The target is a DUF3783 domain-containing protein from Terrisporobacter sp., possibly just one domain of it.

Target sequence: MSFEKLNQSSISNINDRSCMIIVNFNKKECSMIKNIGRLVGIKDFIFVDSKSGKTIIKDILNDSISDDNEEVWTNKALIFNNITQLKINGFLDSLKKMKMARPLSAVVTDTTIDWTLNKLVYNLIQERQALKSGQTLNH

Starting nanobody, numbered sequentially along the chain: EVQLQASGGGLVQAGGSLRLSCAASRSISLFISMGWYRQAPGKQRELVASISSRGSTEYPDSVKGRFAISRDNAENTVYLQMNSLKPEDTAVYYCNTEGRFSVGFWGQGTQVTVSS

The predicted pose of the binder on its target:
Amino acid sequence: MSFEKLNQSSISNINDRSCMIIVNFNKKECSMIKNIGRLVGIKDFIFVDSKSGKTIIKDILNDSISDDNEEVWTNKALIFNNITQLKINGFLDSLKKMKMARPLSAVVTDTTIDWTLNKLVYNLIQERQALKSGQTLNH
Amino acid sequence: EVQLQASGGGLVQAGGSLRLSCAASRSISLFISMGWYRQAPGKQRELVASISSRGSTEYPDSVKGRFAISRDNAENTVYLQMNSLKPEDTAVYYCNTEGRFSVGFWGQGTQVTVSS
């Protein structure tokens, strides 16, 4: 995957909604997220928790969200769709300045848009664990 | 969590050379790619060089043949050798990583100033 695509493709062309999916944040944190978003030019937010874990990312982006997942997990995640790398970096830097722990963070791609929220969060956890242990990730 | 420390910038005359370093706090073999970007005042940040975990490199035409990215997995460091520098290369240079699914990490910038 080339970095020329990074300049274009921090924005996936498979869904043109410019938004964030906000996972497992509490009410106070969600208010902070909205405020930071406004400052960096992100205005569209979808709030979910682990109950939506069986919903496919594509369906979340289309506001077709089910609450049928019985598995409970509390991991916090931010999922960016059609948002430039500059805005994403500015958002995450602002969270760091607010002394929030860096949440799991992903961009929607042509691969991940067909995943469930459960699967995406699981893979983000595995990536983070590999970083802690120094192990190489294979795809 | 992953910290990237960019260094090696400075003031150089046109035609000169600089070598930038980006040291990572974690193994760089964990990322699908690492890269260098630059941003001049009033302009958008642009790609300068990238290197994949497999060693493949890419450069925009504006720096191709003058800049070379390399990596040292043992030192967890990525380098940018900049030769034949021009005043238009003046910018803040940033290094970054890219994960397979996760948002990557960015370092703080290092200033490169090329005088005529």
């Amino acid at each position: 995957m080339s970095f020329e695509k990074l300049n274009q493709s921090s924005i996936s062309n498979i869904n043109d909604r410019s938004c964030m999916i906000i996972v497992n944040f509490n009410k106070k944190e969600c208010s902070m997220i909205k405020n930071i978003g406004r400052l960096v030019g992100i205005k569209d937010f979808i709030f979910v928790d682990s109950k939506s874990g069986k919903t496919i990312i594509k369906d979340i982006l289309n506001d077709s969200i089910s609450d049928d997942n019985e598995e409970v997990w509390t991991n916090k995640a931010l999922i960016f769709n059609n948002i430039t790398q500059l805005k994403i970096n500015g958002f995450l830097d602002s969270l760091k300045k607010m002394k929030m722990a860096r949440p799991l963070s992903a961009v929607v791609t042509d691969t991940t848009i067909d995943w469930t929220l459960n699967k995406l969060v699981y893979n983000l956890i595995q990536e983070r664990q590999a970083l802690k242990s120094g192990q190489t990730l294979n795809h | 969590e992953v910290q990237l420390q960019a260094s090696g910038g400075g003031l150089v005359q046109a035609g000169g050379s600089l070598r930038l370093s980006c040291a990572a706090s974690r193994s760089i073999s964990l990322f699908i790619s690492m890269g260098w970007y630059r941003q001049a005042p009033g302009k958008q940040r642009e790609l300068v060089a990238s290197i994949s975990s497999r060693g493949s490199t890419e450069y925009p035409d504006s720096v191709k043949g003058r800049f070379a990215i390399s990596r040292d997995n043992a030192e967890n460091t990525v380098y940018l050798q900049m030769n034949s520098l021009k005043p238009e290369d003046t910018a803040v240079y940033y290094c970054n990583t890219e994960g397979r699914f996760s948002v990557g990490f960015w370092g703080q910038g290092t200033q490169v100033t090329v005088s005529s």

All structures and outcomes here are computed predictions, not measurements.

The first candidate is S102L in CDR3, where serine hydrogen-bonds to the target's Glu127 through both side chain and backbone. It ranks higher and becomes the parent sequence. Leucine keeps the backbone bond and lies against the target's Leu124, Glu127 and Arg128, so burying nonpolar surface probably outweighs the lost polar contact.

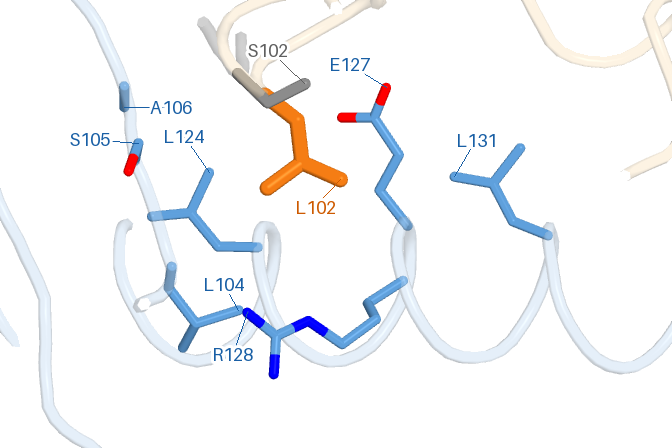
S102L (old side chain gray, new orange) with the target's Leu124, Glu127 and Arg128 in blue. Only one of the repeated predictions is pictured each time, with dashes for its possible hydrogen bonds; the text counts only contacts that most of the models share.

G104R replaces a CDR3 glycine whose backbone hydrogen-bonds to the target's Arg102. The mutation is predicted to be very harmful. No reliable binding mode emerges, perhaps because this spot has no room for a large side chain.

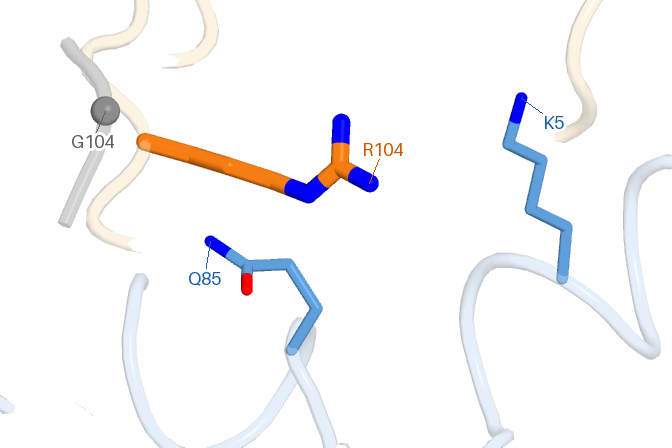
G104R laid onto the parent's pose, with the target's Lys5 and Gln85.

G99K+F101I changes two CDR3 residues. Gly99 only grazes the target's Glu127, while Phe101 rests on Thr112, Trp115 and Asn123 and bonds to Glu127 through its backbone. The pair ranks far lower. The nanobody docks differently, with Lys99 finding no lasting partner and Ile101 meeting the target's Asn123 and Leu124. Either mutation could be responsible.

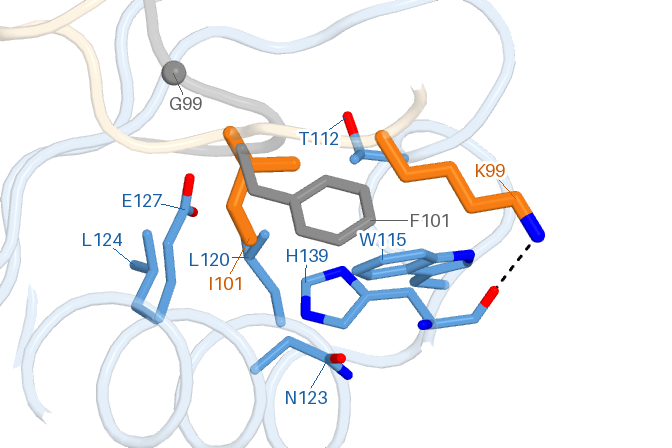
G99K+F101I with the target's Thr112, Trp115, Asn123, Leu124 and Glu127.

In L30G+V103A, the CDR1 leucine being replaced touches the target's Ala130 and Leu131. The CDR3 valine contacts Ile88, Leu92, Ser105 and Ala106, and its backbone bonds to the target's Arg102 and Ser105. The ranking is about level, and the parent sequence stays. Gly30 loses contact, while Ala103 keeps the Ser105 pairing in a shifted pose. New framework hydrogen bonds to the target's Asn82 and Ile83 may offset the losses.

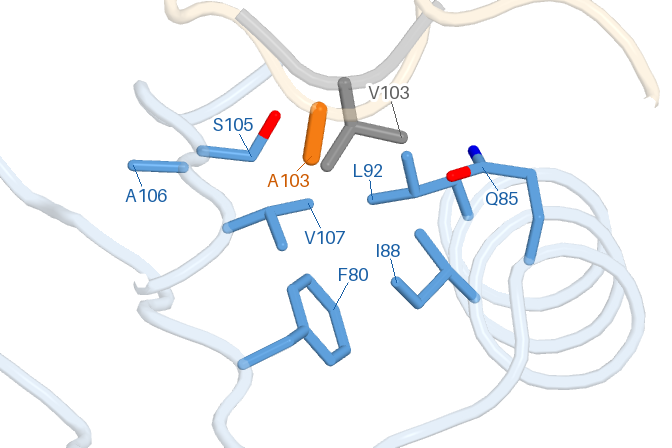
V103A with the target's Phe80, Gln85, Ile88, Leu92, Ser105 and Ala106.

V103R puts arginine in place of that same valine, beside the target's Ile88 and Leu92. It is predicted to destabilize the complex severely. The nanobody cannot be placed with confidence, plausibly because a long, charged side chain suits this nonpolar pocket poorly.

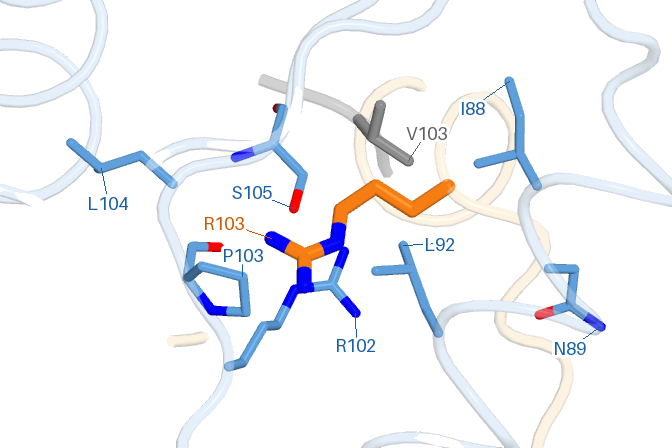
V103R laid onto the parent's pose, with the target's Ile88, Asn89, Leu92 and Arg102.

L102R exchanges the binder leucine lying against the target's Leu124, Glu127 and Arg128. This candidate ranks much lower, and its pose is uncertain. Although arginine might pair with Glu127, it would probably bring bulk and charge into a snug site next to the like-charged Arg128.

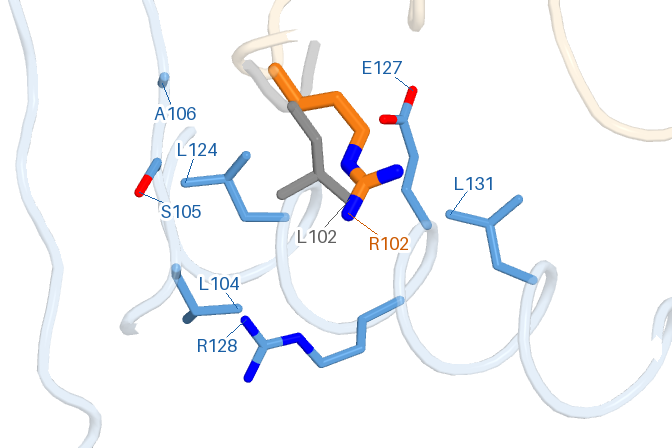
L102R with the target's Leu124, Glu127 and Arg128.

I32P+L102S alters a CDR1 isoleucine with no persistent target contact and returns Leu102, which covers the target's Leu124, to serine. Together they are predicted to be very harmful. The pose moves, and serine regains its side-chain bond to Glu127 but gives up leucine's packing. That likely explains part of the drop, and Pro32, still out of contact, may distort CDR1.

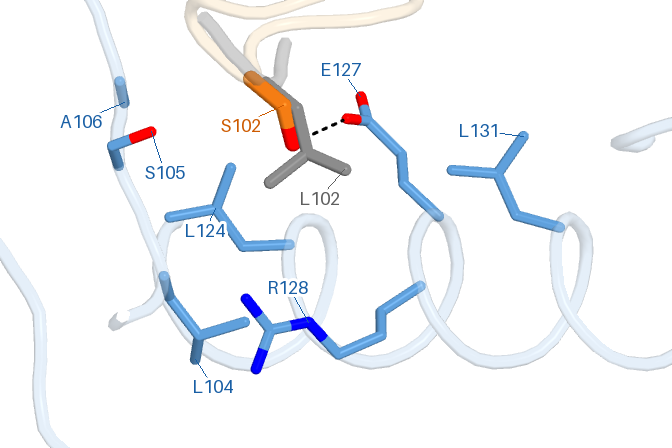
L102S with the target's Leu124, Glu127 and Arg128.

R26P+L102V shortens that same leucine and replaces CDR1's Arg26, which touches the target's Leu131 and hydrogen-bonds to Gln135. The candidate ranks far below the parent sequence. In a different pose, Pro26 is out of contact and Val102 meets the target's Glu127 and Leu131 but misses Leu124 and Arg128. Both losses may contribute.

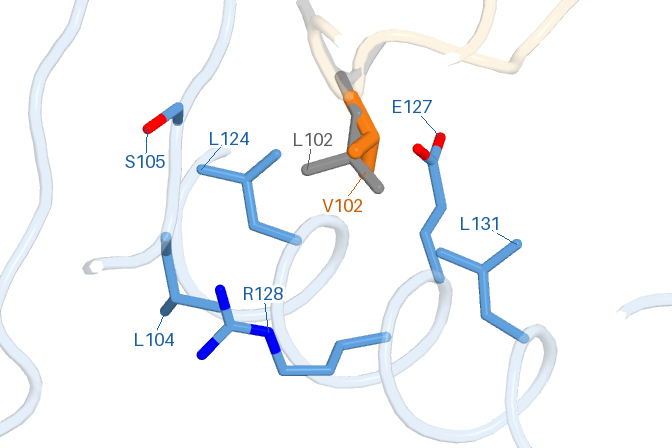
L102V with the target's Leu124, Glu127, Arg128 and Leu131.

I32V+F101Y trims the non-contacting Ile32 and adds a hydroxyl to Phe101, the ring on the target's Thr112, Trp115 and Asn123. The pair is predicted to stabilize the complex and is carried forward. Tyr101 keeps the same partners and Val32 has none, so the contacts do not explain the gain. A hydroxyl may suit the polar neighbors, but neither mutation is tested alone.

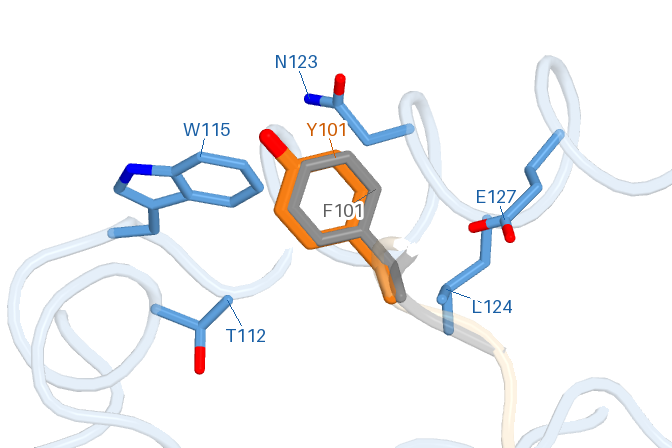
F101Y with the target's Thr112, Trp115 and Asn123.

R26L+L30P changes two CDR1 residues. Arg26 hydrogen-bonds to the target's Gln135 and the backbone of Leu131, and Leu30 rests on Ala130 and Leu131. The result ranks lower. Leu26 merely touches Gln135 and Pro30 only Leu131, suggesting a weaker hold on the end of this target helix.

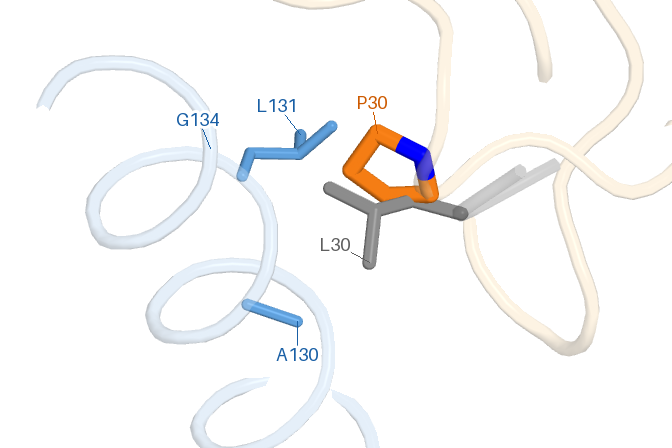
L30P with the target's Ala130, Leu131 and Gly134.

Y59L+G99L replaces a CDR2 tyrosine that makes no regular target contact and the CDR3 glycine that brushes the target's Glu127. The combination is predicted to be helpful and becomes the parent sequence. Leu99 now reaches the target's Leu131, while the binder's Leu30 and Leu102 pick up Gly134 and Leu104, respectively. Added nonpolar packing is the likely reason, although an indirect effect of Leu59, which stays out of contact, cannot be excluded.

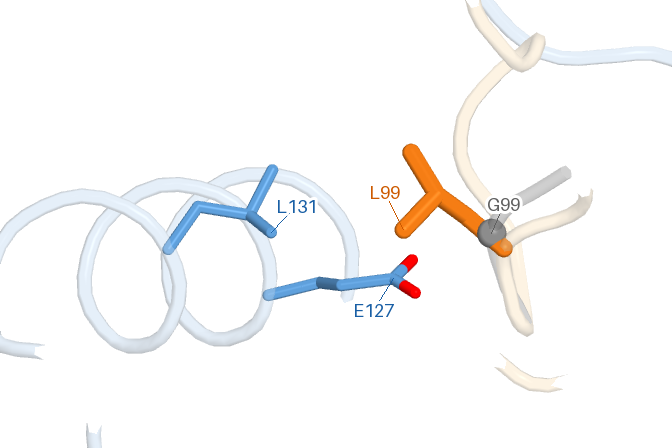
G99L with the target's Glu127 and Leu131.

F31Y adds a hydroxyl to the CDR1 ring resting on the target's Leu131. It ranks far lower. The pose shifts, Tyr31 lies against the target's Thr136 instead, and the binder's Leu99 also loses Leu131. The hydroxyl probably cannot be accommodated in this nonpolar cluster.

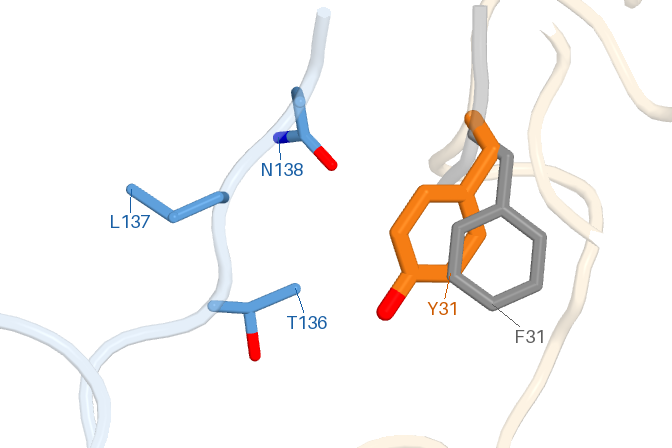
F31Y with the old binder laid onto the new pose, beside the target's Thr136, Leu137 and Asn138.

V103I enlarges the valine that sits among the target's Ile88, Leu92, Ser105 and Ala106. It is predicted to be harmless but brings no gain, so valine stays. Isoleucine keeps the backbone bonds and trades the target's Leu92 for Phe80 and Val107. The pocket seems to accept either aliphatic side chain.

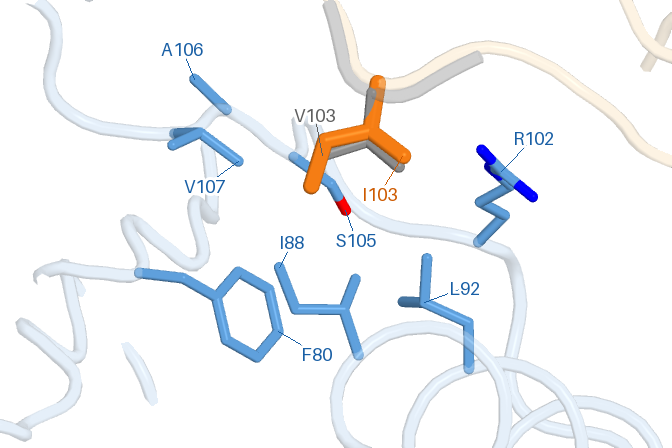
V103I with the target's Phe80, Ile88, Leu92, Ala106 and Val107.

Y101I removes the binder's ring from the target's Thr112, Trp115 and Asn123. The mutation is predicted to destabilize the complex. Isoleucine retains Trp115 and Asn123 and adds Leu124, but Thr112 is lost, as is the contact between the binder's Leu102 and the target's Leu104. A flat aromatic probably covers this patch better.

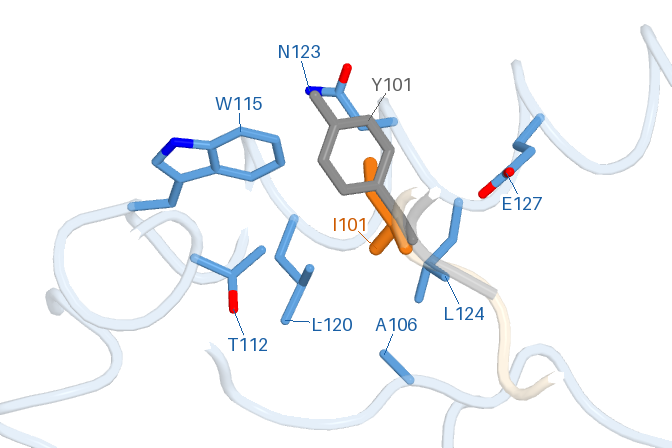
Y101I with the target's Thr112, Trp115, Asn123 and Leu124.

G104L places leucine at the glycine whose backbone bonds to the target's Arg102. It ranks much lower, with no dependable pose. Since charged and nonpolar replacements fare alike, the cause is probably lack of space or a backbone shape that needs glycine.

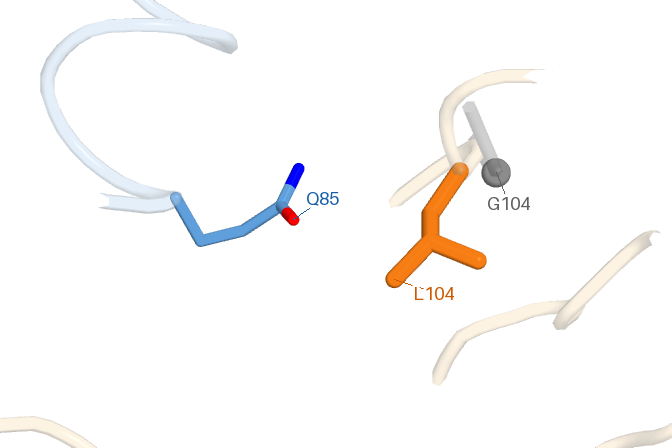
G104L with the target's Gln85.

R100K+F105L changes CDR3's Arg100, which bonds through its backbone to the target's Glu127, and Phe105, which lies against the target's Arg102. The pair is predicted to be harmful. Lys100 preserves its bond, but the binder's Leu105 hardly reaches that arginine, and Val103 loses its bond to it. Removing a ring from beside the positive charge is the likelier cause, though the two effects are not separated.

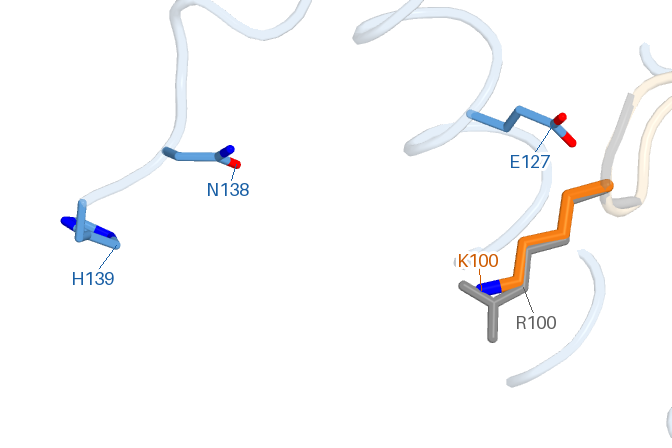
R100K with the target's Glu127, Asn138 and His139.

L102F enlarges the binder leucine lodged against the target's Leu104, Leu124, Glu127 and Arg128. It ranks far lower. Phenylalanine touches the same residues, but the pose shifts and the binder's Val103 and Gly104 both lose their bonds to the target's Arg102. The ring appears too bulky, pushing the loop out of position.

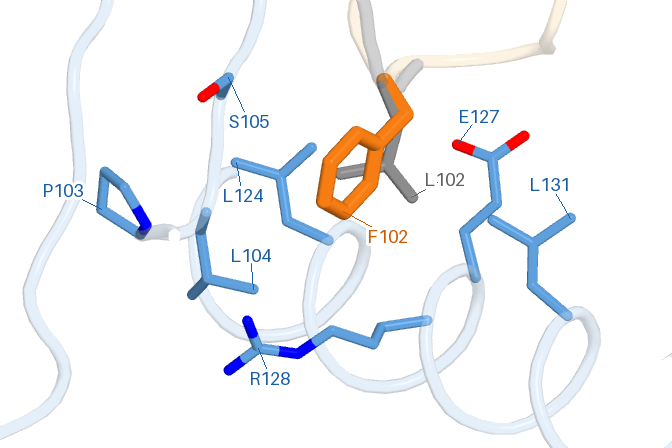
L102F with the target's Leu104, Leu124, Glu127 and Arg128.

The best design carries I32V+Y59L+G99L+F101Y+S102L. It ranks far higher than the start and has a confidently predicted interface.

Final sequence: EVQLQASGGGLVQAGGSLRLSCAASRSISLFVSMGWYRQAPGKQRELVASISSRGSTELPDSVKGRFAISRDNAENTVYLQMNSLKPEDTAVYYCNTELRYLVGFWGQGTQVTVSS

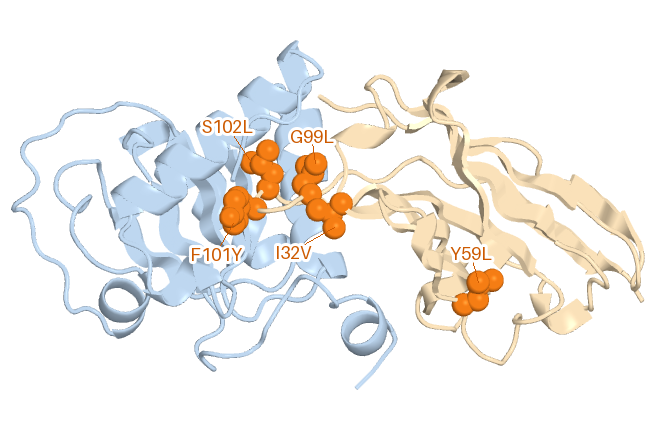
The final complex, with the target pale blue, the binder pale orange and the mutated side chains as orange spheres.

The predictions favor a closely fitted CDR3 whose backbone bonds to the target's Glu127 from positions 100 to 102, to Ser105 from 103, and to Arg102 from 103 and 104. On the binder, position 101 prefers an aromatic against the target's Trp115, 102 a leucine against Leu124, 103 a valine or isoleucine near Ile88, and 104 a glycine. Phe105 is probably worth keeping beside the target's Arg102, and framework Trp106 adds a contact with Asn89. Around the target's Leu131, the predictions favor a nonpolar cluster of the binder's Leu30, Phe31 and probably Leu99, with Arg26 bonding to the target backbone.

They disfavor arginine at binder positions 102 to 104, phenylalanine at 102, leucine at 104 and tyrosine at 31. CDR1 prolines also warrant caution, though each is tested only alongside another mutation.